Q: The target is a DUF3244 domain-containing protein from Clostridium: MKKLKKLIIYTFIILSIITNTSINANAHASEPVPTAKIYTEGIYHFDKSIGKKVTLKLITPQKPITVIIIEDEHDKLKYYFNLNKNIPLTDVFLDIPISKHTVLLEGPGQLSLTFEE

The starting minibinder is: PSLKELLEIDLKQLEAEFKRKLKMLYEKFPGGGDEEHDQILRELIDVAEEISDTNILIAIVEILENN

Predicted complex (target, then binder):
């Protein structure tokens, strides 16, 4: 049921895109120097960190890891992404400190986290 | 209902499912480490992916409707 509903919606969006103008985006994040610990699969809460910028760097280029960041107050998914050899580094920006989130890591990879204000 | 409204309804249902599975993960299996816990975790990740996809579609529809 969900797949059929999604398929119909995707088809309609594809047709709508054909009738519209192109969209340009240009933004680059600078590459920070990480000083953080190494993390593996698990569920993490960083009670004492006040940072709102989280830099995630894959340490294991051949072993990917899925990252889920949840806002604790409402159990709301804020970020979902996979770090892999093609996307080994990303920055995420939060509207409240990382200490108000739960970070869920799934997969065989290892990553480092750096928190900045 | 508009396409955006249909997507937002689906998103709300997915977010409710995410909350249910997250609650199951923490309340029923606080220590983790069995087959049922791993299955709930995999299902939670699948729901997270669907939420991410749906948010992307909503963003695309908003851009198309404004242009």
């Amino acid at each position: 049921m969900k797949k059929l509903k999604k398929l119909i919606i995707y088809t309609f969006i594809i047709l709508s895109i054909i009738t519209n103008t192109s969209i340009n985006a240009n933004a680059h994040a600078s590459e920070p120097v990480p000083t953080a610990k190494i993390y593996t699969e698990g569920i993490y809460h960083f009670d004492k960190s006040i940072g709102k910028k989280v830099t995630l760097k894959l340490i294991t280029p051949q072993k990917p890891i899925t990252v889920i960041i949840i806002e604790d107050e409402h159990d709301k998914l804020k970020y979902y992404f996979n770090l892999n050899k093609n996307i080994p580094l990303t920055d995420v920006f939060l509207d409240i400190p990382i200490s108000k989130h739960t970070v869920l890591l799934e997969g065989p990879g290892q990553l480092s986290l750096t928190f900045e204000e | 209902p508009s396409l955006k409204e249909l997507l937002e309804i689906d998103l709300k249902q997915l977010e409710a499912e995410f909350k249910r599975k997250l609650k199951m993960l923490y309340e029923k299996f606080p220590g983790g480490g069995d087959e049922e816990h791993d299955q709930i975790l995999r299902e939670l990740i699948d729901v997270a992916e669907e939420i991410s996809d749906t948010n992307i579609l909503i963003a695309i529809v908003e851009i198309l409707e404004n242009n």

A: All structures and binding changes here are computed predictions, not measurements.

Q: Give me a call on the binder mutation E49V: keep, cut, or indifferent?

A: Cut; predicted binding worsens sharply. E49, in the binder's second helix, rests against target Y80, and with valine no reliable binding arrangement emerges. A short, branched side chain may fail to reach that ring.

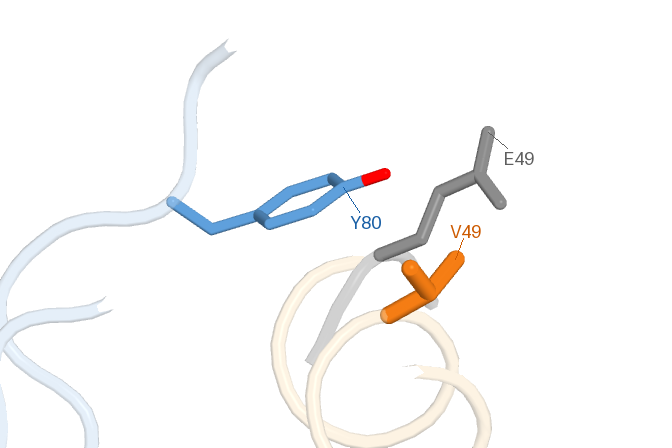
E49V beside target Y80, with the old side chain gray, the new one orange and target residues blue. Throughout, dashed lines are the polar contacts of just the one model drawn; the text follows the consensus of the predictions, so the two can differ.

Q: True or false: F18V would boost the binder's affinity for the target.

A: False; predicted affinity drops steeply. F18, in the first helix, lies against target I70 and L77, while the mutant cannot be placed with confidence. Valine is probably too small to cover this hydrophobic patch.

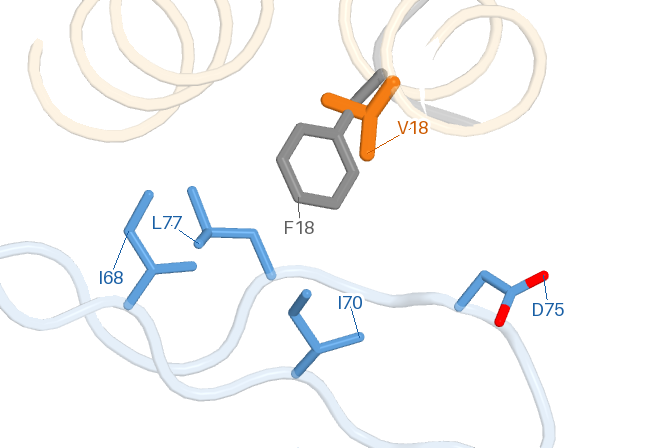
F18V overlaid on the earlier pose, near target I68, I70, D75 and L77.

Q: Does F18V with D53W make the association less stable?

A: Yes, far less stable in the prediction, with no dependable pose. Binder D53 only grazes target K6 and Y10. F18V alone is already damaging, so the tryptophan's own effect is unclear.

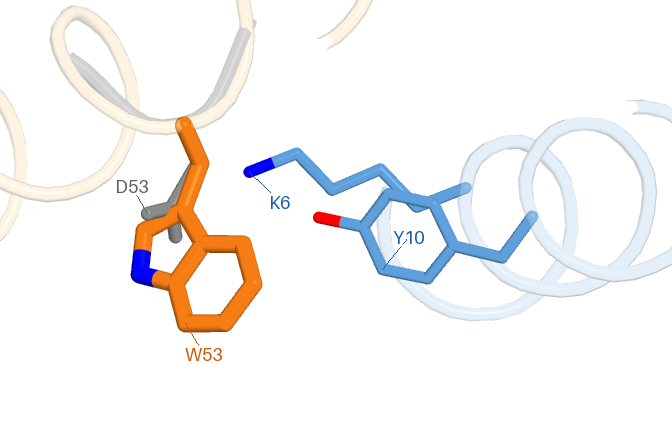
D53W overlaid on the earlier pose, near target K6 and Y10.

Q: Is E15M tolerated without loss of affinity?

A: No, much of the predicted affinity is lost, and the binder's placement becomes uncertain. E15, in the first helix, merely brushes target K76, so the contacts don't explain this.

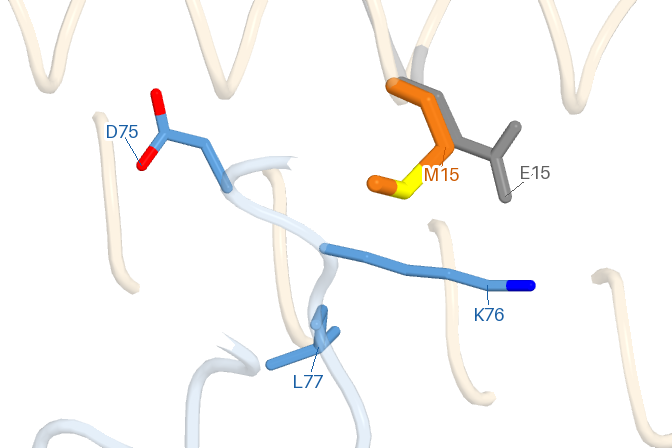
E15M overlaid on the earlier pose, near target D75, K76 and L77.

Q: Could L57A strengthen the binder's hold on the target?

A: Yes, it is expected to boost binding. L57, in the second helix, contacts target Y10 and I13; with alanine, the binder shifts and this position meets target I8. Binder E49 and E50 gain salt bridges to target K6 and K5 respectively, and E50 also leans on target K2. Less bulk may let the helix settle against these lysines. This is now the best design so far, the base and comparison for further mutations.

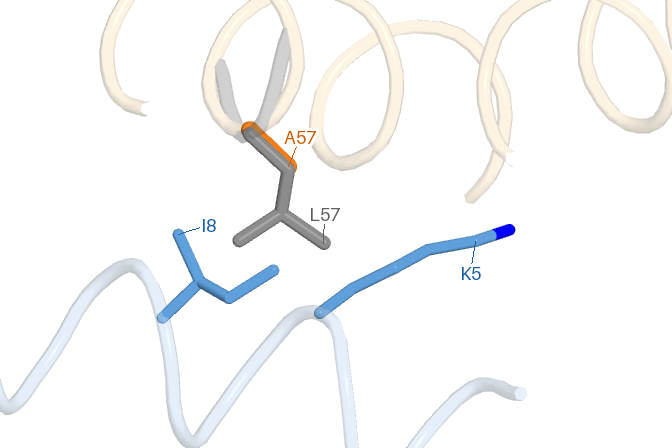
L57A near target K5 and I8, with the old binder overlaid on the new pose.

Q: Should I prioritize L25I with A48W when choosing which binders to make?

A: No, deprioritize it; computed binding falls heavily, and no convincing complex forms. L25, in the first helix, touches target I43, while A48, in the second, nestles against target I68, L77 and Y80. Tryptophan probably overfills that space, though this mutant doesn't separate the two mutations.

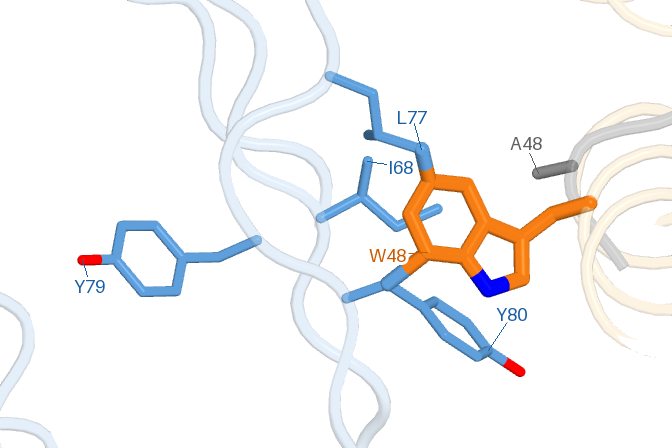
A48W among target I68, L77, Y79 and Y80.

Q: What's your call on K19H: keep, cut, or indifferent?

A: Cut; modelled binding is much worse. K19, in the first helix, skims target H74 and D75, whereas histidine lies against D75 and hydrogen-bonds to it. That apparent gain leaves the loss unexplained.

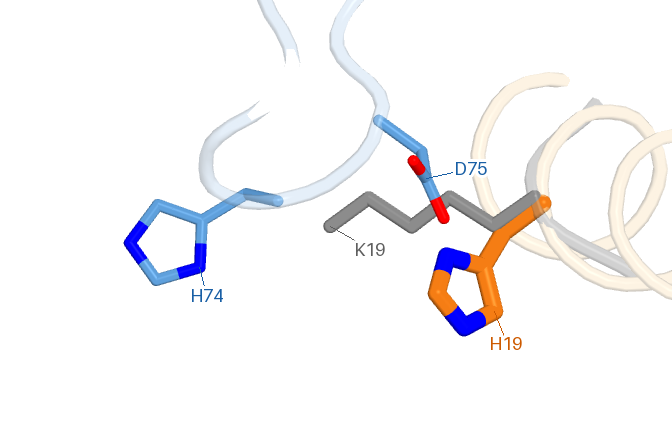
K19H beside target H74 and D75.

Q: True or false: T54V would raise affinity.

A: False; predicted affinity goes down. T54, in the second helix, touches and hydrogen-bonds to target K5. Valine makes no lasting contact, and binder E49 and D53 lose their salt bridges to target K6. Since the two side chains are similarly shaped, threonine's hydroxyl probably anchors this stretch.

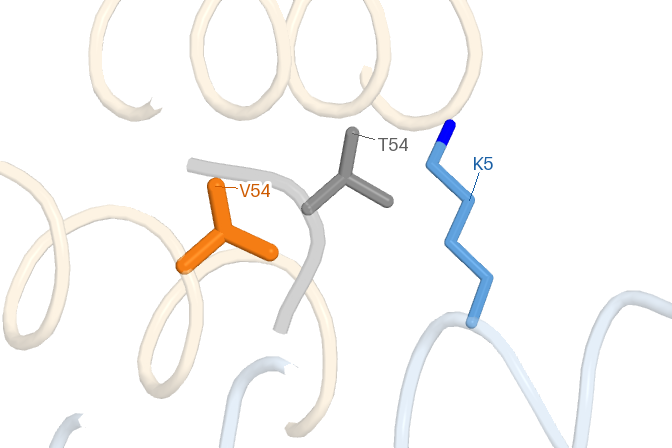
T54V beside target K5.

Q: Does E50D with S52M destabilize the association?

A: Yes, it is predicted to become less stable. In the second helix, the shorter D50 moves its salt bridge from target K5 to K2, and M52 reaches target L77 as well as Y80. Binder D53 loses its bridge to target K6, and binder T54 its packing against target K5. Either mutation could be responsible.

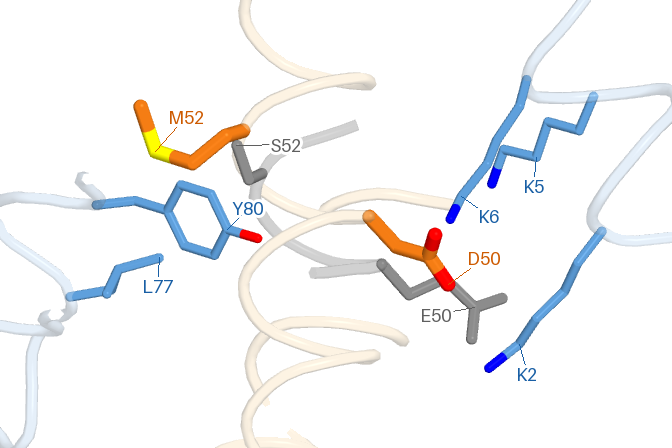
S52M and E50D with target K2, K5, K6, L77 and Y80.

Q: Can the binder take I45Y without losing affinity?

A: No, the computed loss is large. I45, in the second helix, fits against target T66, I68 and E106, while the mutant has no trustworthy pose. Tyrosine may be too bulky to lie against these strands.

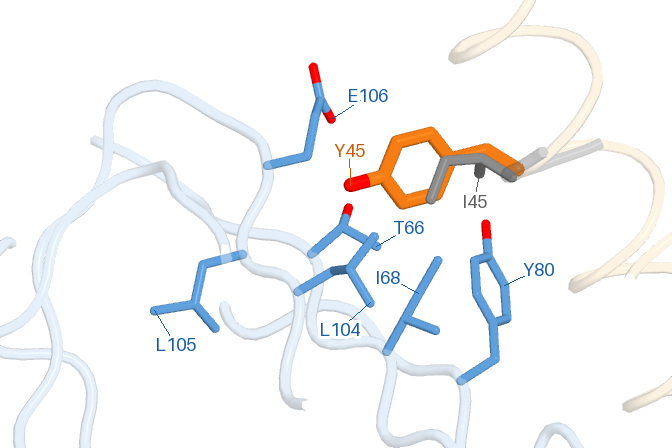
I45Y among target T66, I68, Y80, L104, L105 and E106.

Q: Could D34P with E36P tighten binding?

A: Yes, modelled binding improves, making this the best design so far. Neither original loop residue holds a steady contact; P34 lightly touches target T40, E41, G42 and Y44, and P36 grazes target E41. Binder L25, Y26 and F29 gain packing against target L104, T102 and I43 respectively. Proline restricts the backbone and may hold the loop in a useful shape, but neither mutation can be credited alone.

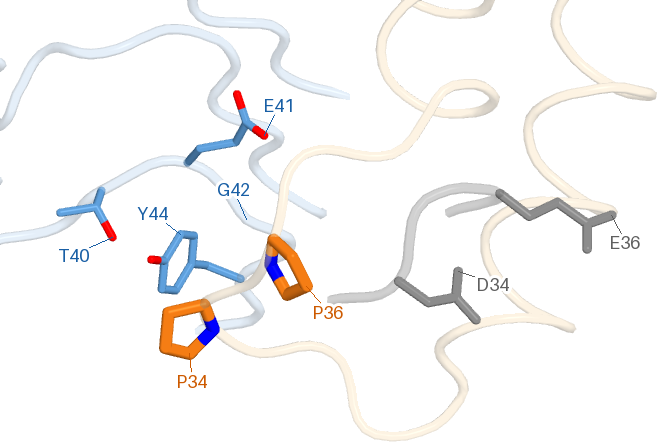
D34P and E36P near target T40, E41, G42 and Y44, with the old binder overlaid on the new pose.

Q: Should I prioritize L25I with I63V?

A: No; predicted binding falls. Binder position 25 keeps target I43 but loses L104, and position 63, late in the second helix, gives up a faint contact with target F12. Binder R42 also loses its salt bridge to target E41. Leucine's shape may span the two strands better, though neither mutation is isolated.

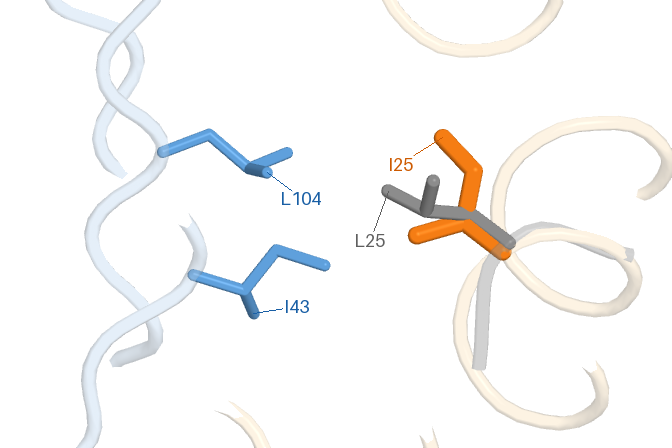
L25I beside target I43 and L104.

Q: Keep, cut, or indifferent on L25K?

A: Cut; computed binding worsens greatly, leaving no credible pose. L25 sits against target I43 and L104, where burying a charge is probably costly.

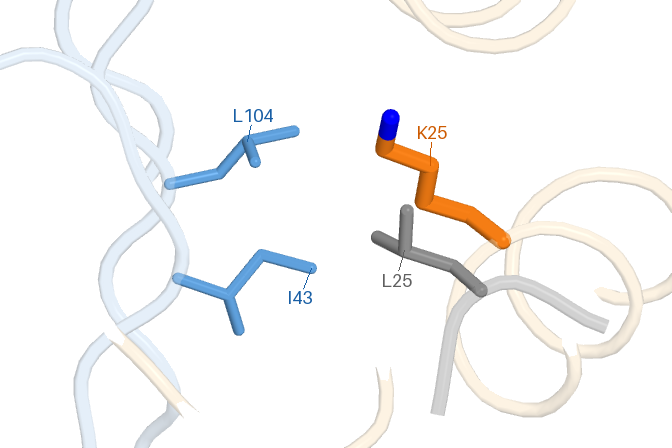
L25K beside target I43 and L104.

Q: True or false: F18L with L25V would boost affinity.

A: False; predicted affinity plunges. The binder shifts, its L18 hardly reaches target I70 and L77, and its V25 retains target I43 without L104. Both side chains stay hydrophobic, which suggests that size matters at one or both positions.

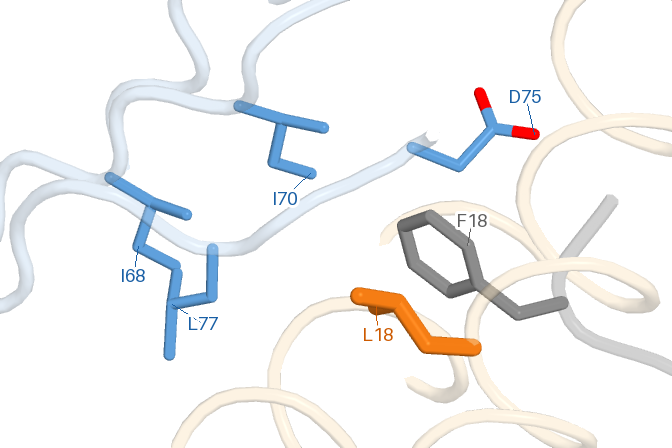
F18L near target I68, I70, D75 and L77.

Q: Does E35K make the association less stable?

A: No, modelled stability is about the same, and the mutation isn't carried forward. This loop position keeps its backbone hydrogen bond with target E41 and adds contact with target G42. A bond between backbones needs no particular charge, which may explain the tolerance.

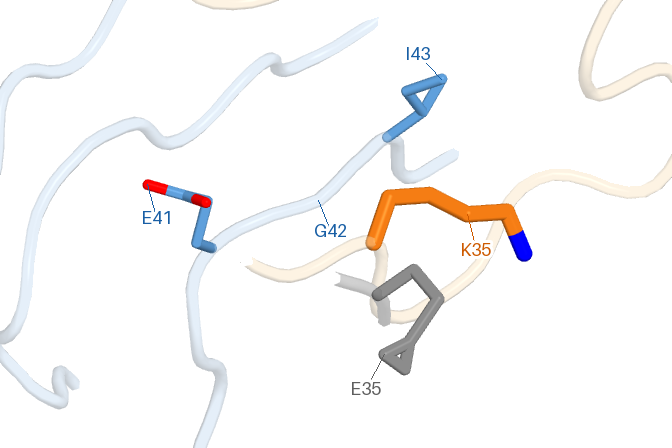
E35K beside target E41, G42 and I43.

Q: Is R42K tolerated without loss of affinity?

A: Yes, predicted affinity is essentially unchanged, so R42 stays. From the second helix, arginine forms salt bridges with target E41 and E106, while lysine only brushes E106. Those bridges apparently contribute little.

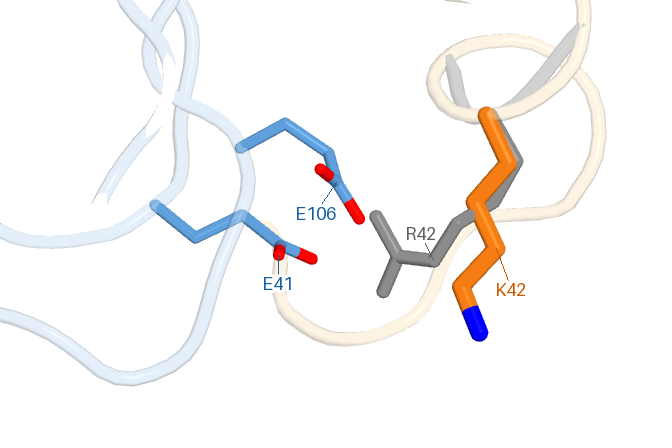
R42K near target E41 and E106.

Q: Could E35V strengthen the binder's grip?

A: Yes, binding is expected to improve, and this becomes the best design so far. Valine keeps the backbone bond with target E41 and settles against target G42 and I43. Binder K19 gains a hydrogen bond to the backbone of target H74, though binder R42 loses its bridge to target E41. Hydrophobic contact with I43, which neither glutamate nor lysine makes, plausibly explains the gain.

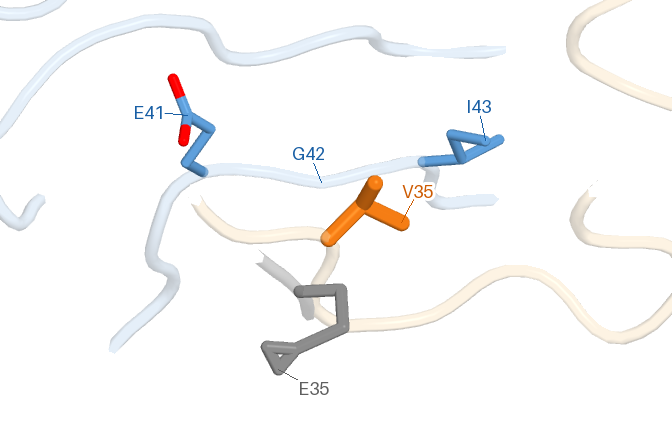
E35V beside target E41, G42 and I43.

Q: Should F18N with S52M be high on my list to make?

A: No; computed binding falls a long way. Binder N18 hydrogen-bonds to the backbone of target D75 but gives up the ring's packing against target I70 and L77. Binder M52 again adds target L77. Losing the ring is the likelier cause, given F18V, but methionine may contribute.

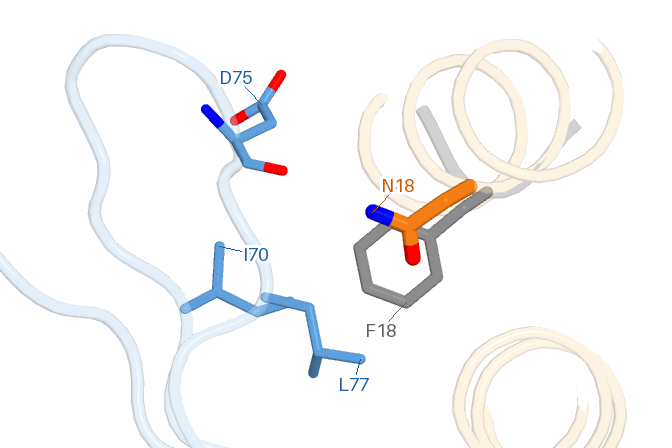
F18N near target I70, D75 and L77.

Q: Give me a call on L7Q with A48V: keep, cut, or indifferent?

A: Cut; predicted binding worsens. In the first helix, Q7 loses leucine's contact with target K5, and binder D10 loses its salt bridge to that lysine. V48 keeps alanine's neighbors, target I68, L77 and Y80, but binder I51 comes off L77. Lost packing at position 7 or crowding at 48 could each explain it.

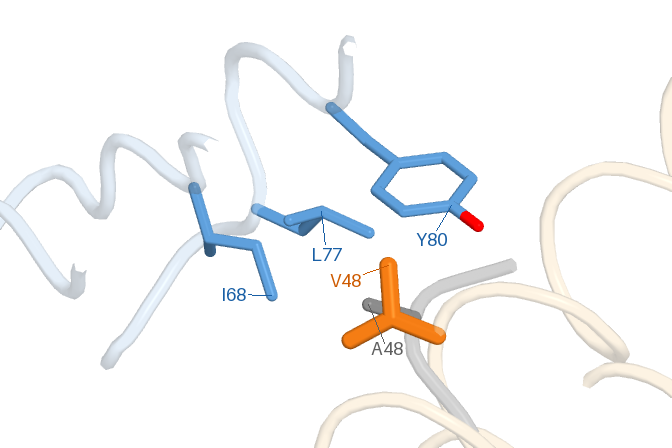
A48V among target I68, L77 and Y80.

Q: Which design comes out best overall?

A: The one combining L57A, D34P, E36P and E35V. It has a confidently modelled interface and is predicted to bind far better than the start: PSLKELLEIDLKQLEAEFKRKLKMLYEKFPGGGPVPHDQILRELIDVAEEISDTNIAIAIVEILENN

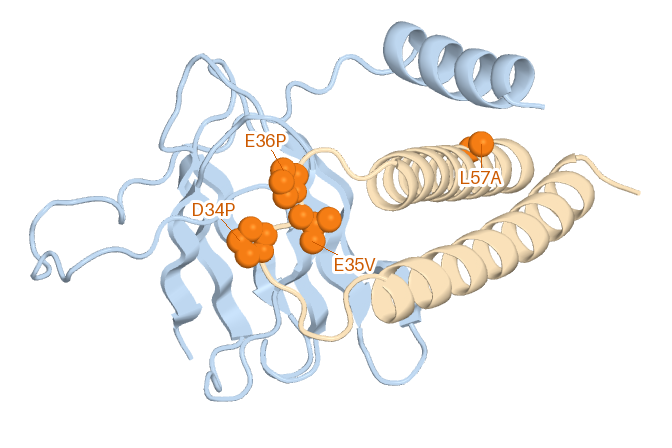
The final complex, with the target pale blue, the binder pale orange and side chains that differ from the start as orange spheres.

Q: What does this target want from a binder?

A: The predictions favor closely fitted hydrophobic side chains over the target's strands: an aromatic F18 on target I70 and L77, L25 across target I43 and L104, I45 on target T66 and I68, and a small A48 beside target Y80.

Along the target's helix, they favor a small residue at binder position 57, acidic E49 and D53 facing target K6, and a hydroxyl at position 54 for target K5. In the binder's loop, they favor prolines flanking a valine that pairs its backbone with target E41 and covers target I43.

They disfavor shrinking binder F18, putting lysine at 25, placing valine at 49 or 54, and adding a large ring at 45 or, probably, 48. Even lightly contacting positions deserve caution, as E15M and K19H show.